Biochemist: How does a binder grip a surface where leucines and alanines lie among glutamines and glutamates? It has to cover the nonpolar groups without stranding the polar ones. Here that surface belongs to a bacterial 3-dehydroquinate dehydratase, and the design is a 78-residue minibinder.

The target is: MEQRLNILVVHGPNLNLLGQRDRDKYGSLTLGEINEQIRLHAAQLGVEVAFFQSNHEGALIDYFQLETSRAADGVLLNPGALIRYAYSFRQALVDLGKPVMEVHMSDIAKTGVNKQINVLDDVRVGQVCGLKEQSYYEGLQQLVAYILQQRA

The starting binder is: MKKIKIKEKDGEIEIIMREFRVGGRGKIFAARIEFNLKNKKGEKIKEIIYLAVLKDTEEEAAEYFIKRAKKIYERKKQ

Structural biologist: Every structure and binding outcome here is computed rather than measured. At the start, the binder's strands lie against target helices carrying L45, A145 and L148. Binder R21 and R68 form salt bridges with target E2 and E138, respectively.

Biochemist: Binder A52, in strand 4, rests against target V144 and A145. What affinity change is expected for A52P?

Structural biologist: A large increase, making this mutant the running best. Proline contacts target L45, Q141 and A145. Binder R21 and G23 gain backbone hydrogen bonds with target Q3, and binder V22 meets target L148, although hydrogen bonds to target Q141 are lost. The ring probably fills the space between the helices better and reseats the sheet.

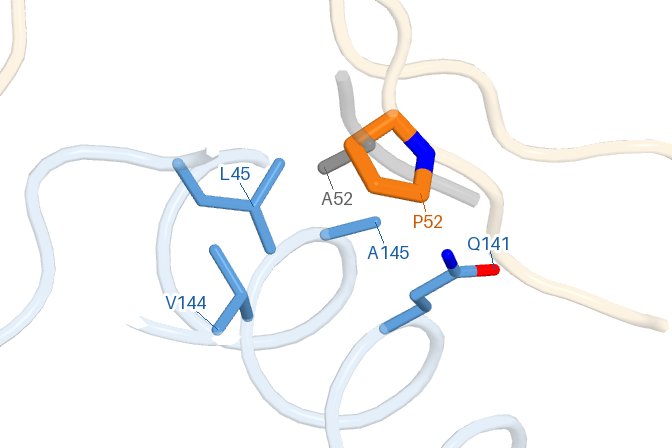
A52P beside target L45, Q141, V144 and A145, with the old side chain gray, the new one orange and target residues blue. In every panel, a dashed line is a polar contact in that particular model; only those that persist from model to model count as bonds in the text.

Biochemist: Binder loop residue G23 has that backbone bond to target Q3, while binder L51, in strand 4, grazes target A145. Does G23P with L51M lose affinity?

Structural biologist: No, predicted affinity is about the same, and neither is kept. P23 meets target E2 and makes a backbone hydrogen bond to target R4, but the backbone bonds to target Q3 disappear. M51 stays marginal. Gains and losses may cancel.

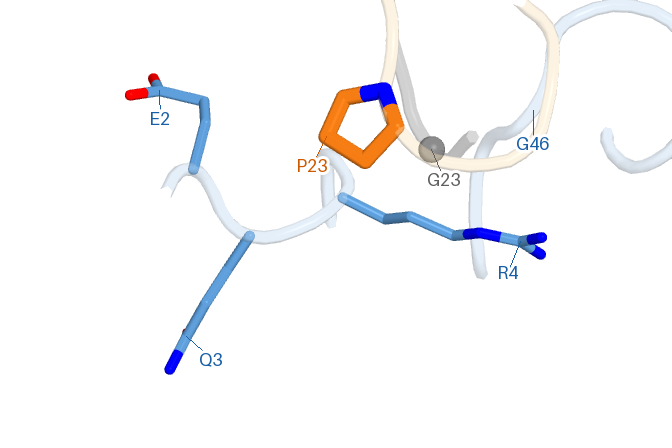
G23P beside target E2, Q3, R4 and G46.

Biochemist: Binder K44 and V53, in strand 4, have no lasting target contact. Is K44E with V53S better, worse or the same as the running best?

Structural biologist: Better, by prediction, and both carry forward. Neither new residue engages the target steadily. Binder L54 gains contact with target Q44, and binder G24 loses a hydrogen bond to target E2. That doesn't clearly explain the gain, and neither substitution can be credited alone.

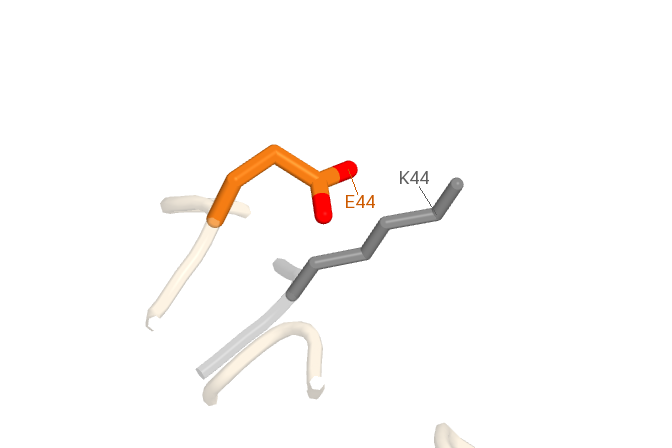
K44E, with no target residue near enough to draw.

Biochemist: Binder F20, in strand 2, covers target L148, Q149 and A152. Any binding benefit from F20V?

Structural biologist: None, it's a predicted liability. Valine reaches only target L148, and binder I16 and R18 lose their hydrogen bonds to target Q149. The broad ring seems to hold this stretch in place.

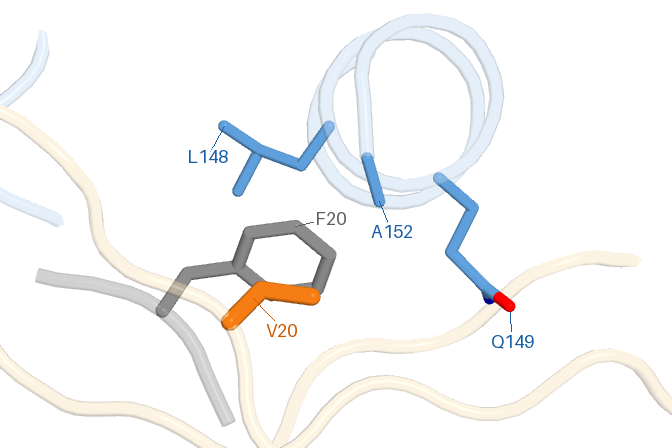
F20V beside target L148, Q149 and A152.

Biochemist: Binder A30, in strand 3, touches target A145 and L148, and its backbone hydrogen-bonds to target Q149. Is the binder worse after A30V?

Structural biologist: Yes, it is predicted to bind worse. Valine keeps the nonpolar contacts, but target Q149 loses its bonds to binder positions 16, 18 and 30. The extra bulk may prop the sheet away from the helix.

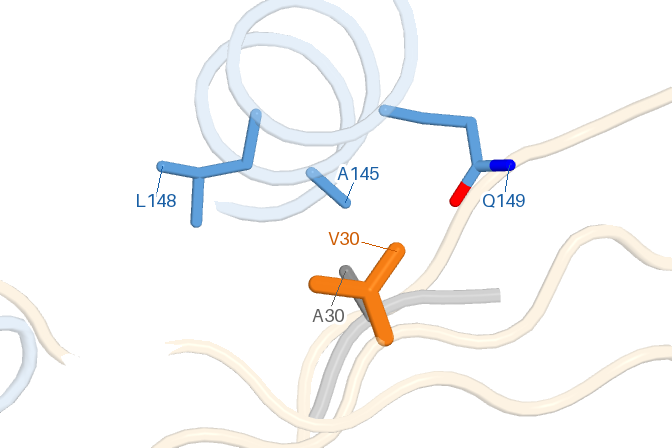
A30V beside target A145, L148 and Q149.

Biochemist: Binder R18, in strand 2, hydrogen-bonds to target Q149 and leans on target A152. How does R18T alter recognition?

Structural biologist: Modelled recognition worsens. Threonine only brushes target Q149, probably because it lacks arginine's reach.

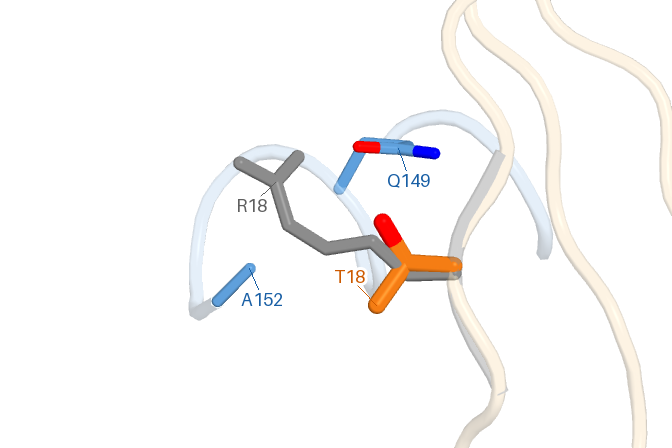
R18T beside target Q149 and A152.

Biochemist: Binder P52 sits against target L45, Q141 and A145. What is the expected affinity change for P52F?

Structural biologist: A large decrease. Phenylalanine keeps target L45 and Q141 but loses A145, and binder L54 leaves target Q44. With alanine also inferior, this spot appears to suit a compact, rigid ring.

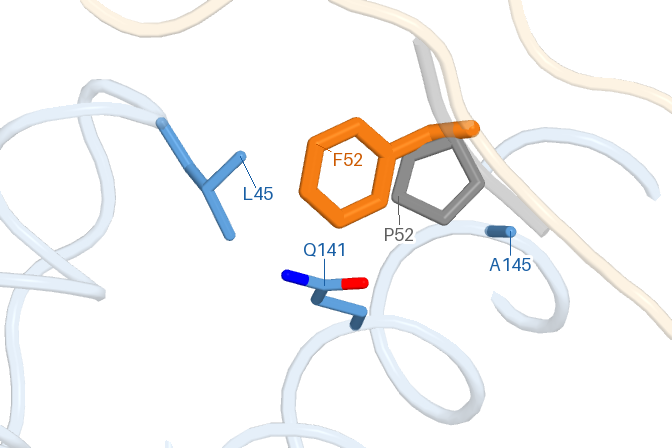
P52F beside target L45, Q141 and A145.

Biochemist: Back to binder R18, which reaches target Q149 and A152. Does R18L lose affinity?

Structural biologist: Yes, predicted affinity falls sharply. Leucine merely skims both residues. Like threonine, it is shorter than arginine and loses the hydrogen bond, suggesting that length and a polar tip both matter.

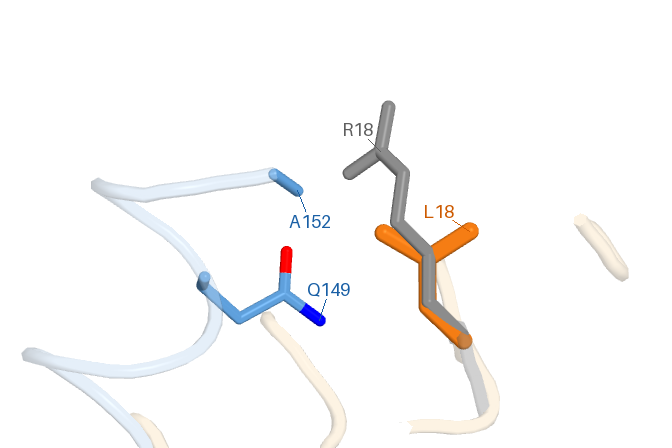
R18L beside target Q149 and A152.

Biochemist: Binder Y50, in strand 4, lies across target A145, Y146 and Q149 and hydrogen-bonds to target Q150. Is Y50E better, worse or the same?

Structural biologist: Far worse in the predictions, which cannot place this mutant reliably. Glutamate presumably removes a broad packing surface and puts a charge where burial is costly.

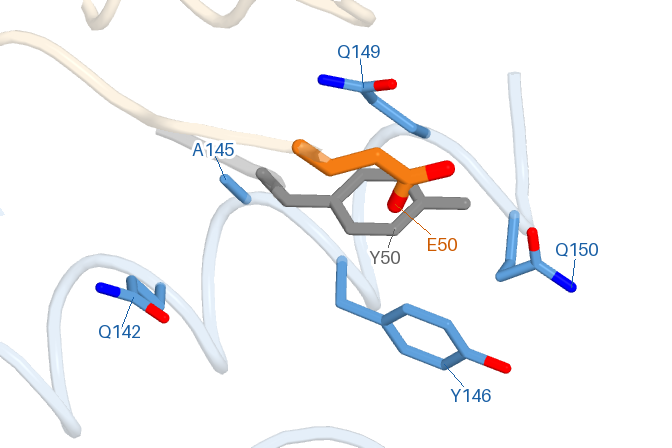
Y50E beside target Q142, A145, Y146, Q149 and Q150.

Biochemist: Binder L54, in a loop, touches target Q44. Any benefit from L54Y?

Structural biologist: None, it's a large predicted liability. Tyrosine contacts target L45 instead of Q44. The ring may fit this edge poorly, though that exchange hardly explains so large a loss.

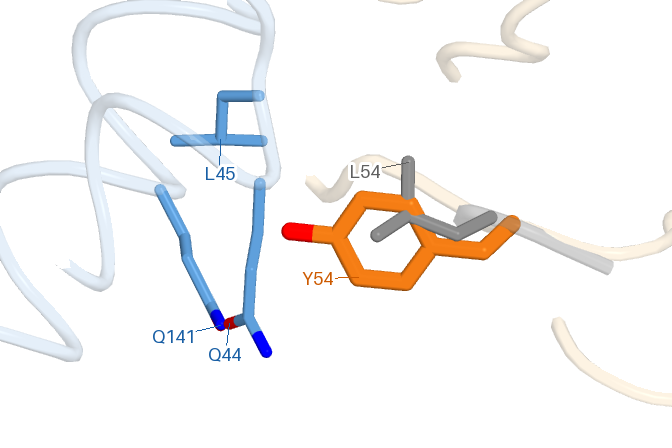
L54Y beside target Q44, L45 and Q141.

Biochemist: In binder strand 3, R25 grazes target Q44 and G46, and R32 grazes target Q149. Is the binder worse after R25G with R32E?

Structural biologist: Yes, it is expected to bind far worse, and no dependable bound arrangement emerges. Such faint contacts don't account for that. Glycine might loosen the strand, or the lost positive charge might matter, but the effects can't be separated.

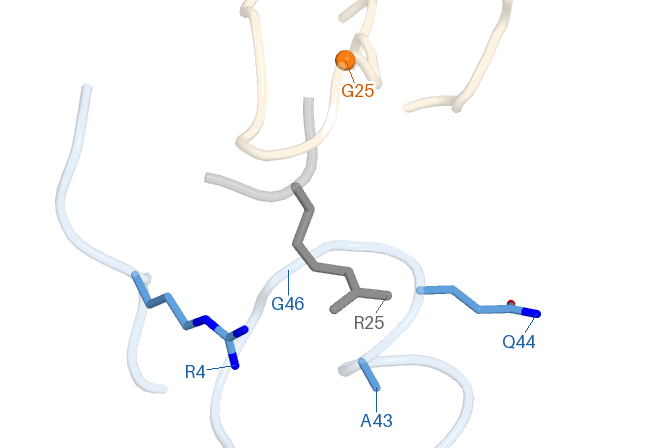
R25G, overlaid on the earlier design's pose, beside target R4, A43, Q44 and G46.

Biochemist: Binder F20 spans target L148, Q149 and A152, while binder A31, in strand 3, hardly reaches target Q149. How does F20Y with A31T alter recognition?

Structural biologist: Predicted recognition worsens greatly, and the binder's placement becomes uncertain. Both add bulk and a hydroxyl near the target helix, so either could be responsible.

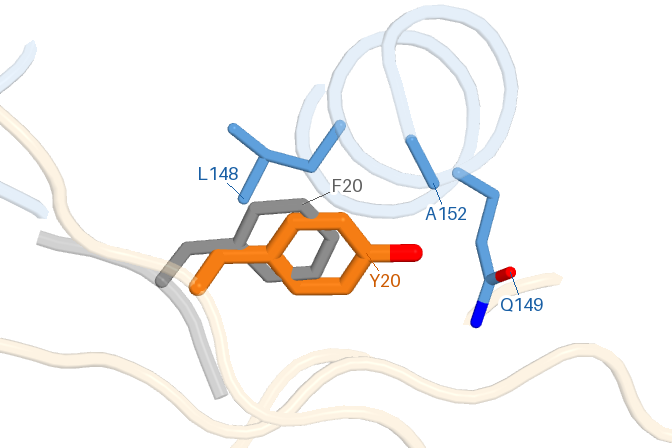
F20Y beside target L148, Q149 and A152.

Biochemist: Binder R18 and F20 both contact target Q149 and A152. What affinity change is expected for R18I with F20Y?

Structural biologist: A large decrease. I18 retains only target A152. Y20 touches target M1 and L148 and hydrogen-bonds to the latter's backbone, while binder V22 loses target L148. Losing arginine may contribute, as the single substitutions suggest, but tyrosine's share is unresolved.

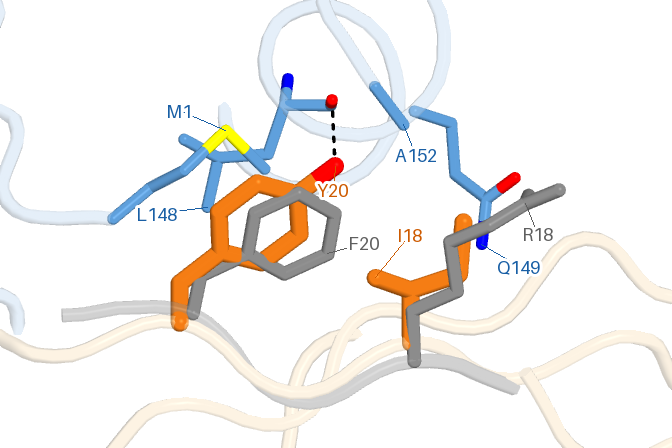
F20Y and R18I beside target M1, L148, Q149 and A152.

Biochemist: In the running best, binder G23 only skims target M1 through R4, and G46. Does G23P alone lose affinity?

Structural biologist: No, it gains predicted affinity and becomes the running best. Proline nestles against target E2, Q3 and R4, and binder I28 and L54 pick up target L45. It probably stiffens the loop while adding surface. The earlier, neutral mutant included L51M and lacked K44E and V53S, so either difference could explain the contrast.

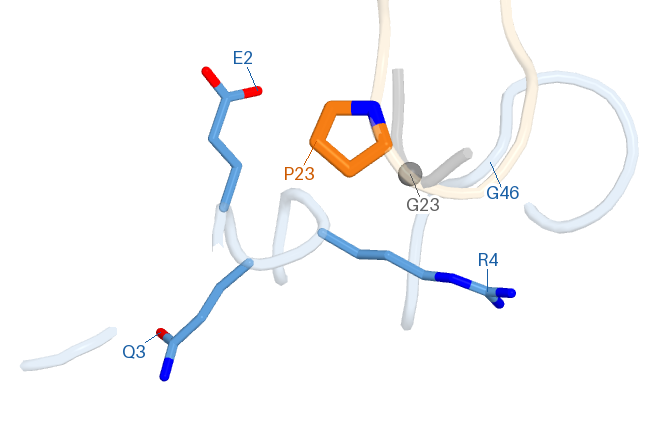
G23P beside target E2, Q3, R4 and G46.

Biochemist: Binder Y50 still covers target A145, Y146 and Q149. Is Y50E better, worse or the same on this background?

Structural biologist: Far worse again by prediction, with no trustworthy placement. The loop proline apparently cannot make up for the missing aromatic ring.

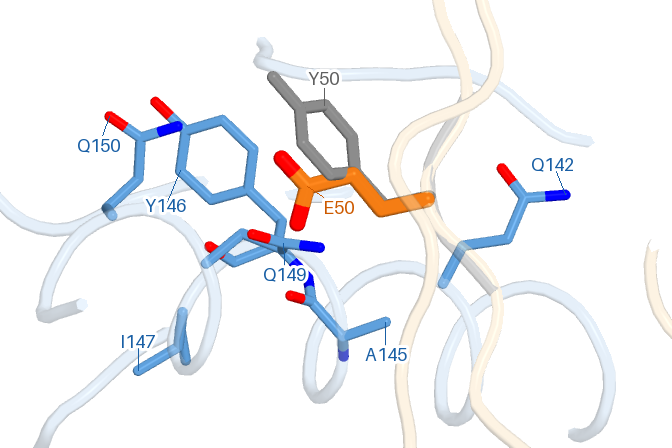
Y50E, overlaid on the earlier design's pose, beside target Q142, A145, Y146, I147, Q149 and Q150.

Biochemist: Binder L54 now touches target Q44 and L45. Any benefit from L54R?

Structural biologist: None, predicted binding is worse. Arginine keeps both contacts, and binder I49 gains target Q142, so contacts don't explain it. Taken with tyrosine, this suggests a preference for a moderately sized aliphatic side chain.

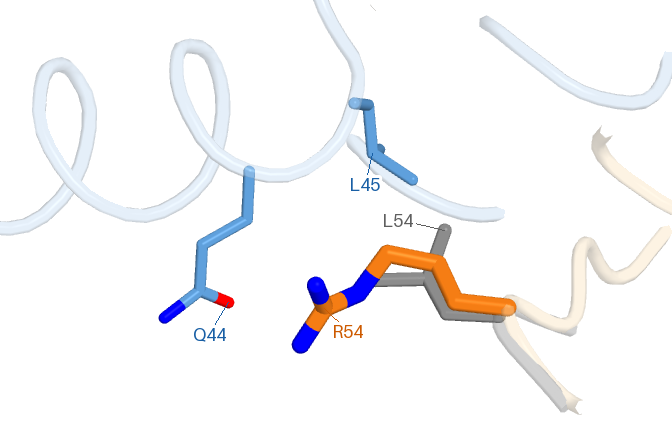
L54R beside target Q44 and L45.

Biochemist: Which design is best overall?

Structural biologist: The one carrying G23P, K44E, A52P and V53S. It is predicted to bind far better than the start, with a confidently modelled interface.

Its sequence is: MKKIKIKEKDGEIEIIMREFRVPGRGKIFAARIEFNLKNKKGEEIKEIIYLPSLKDTEEEAAEYFIKRAKKIYERKKQ

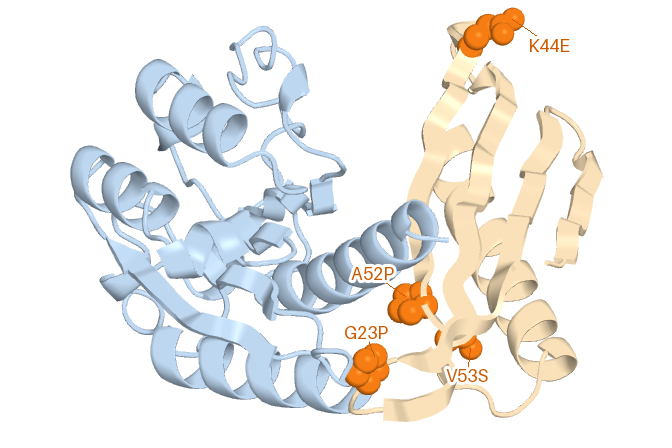
The final complex, with the target pale blue, the binder pale orange and side chains that differ from the start as orange spheres.

Biochemist: So what does this target want from a binder?

Structural biologist: The predictions favor a sheet fitted closely to its helices. That means a compact binder P52 against target L45, Q141 and A145, a small binder A30 near target A145, and the binder's aromatic F20 and Y50 flanking target Q149. At the edges, they favor binder P23 against the target's N-terminal loop and binder L54 against target Q44 and L45. Binder R18 beats shorter replacements, although in the final model it retains only its contact with target A152.

They disfavor shrinking binder positions 18 or 20, enlarging 30, putting a bulky aromatic at 52 or 54, and placing glutamate at 50 or arginine at 54. Even residues with little contact deserve care, since replacing binder R25 and R32 together carries a heavy predicted cost.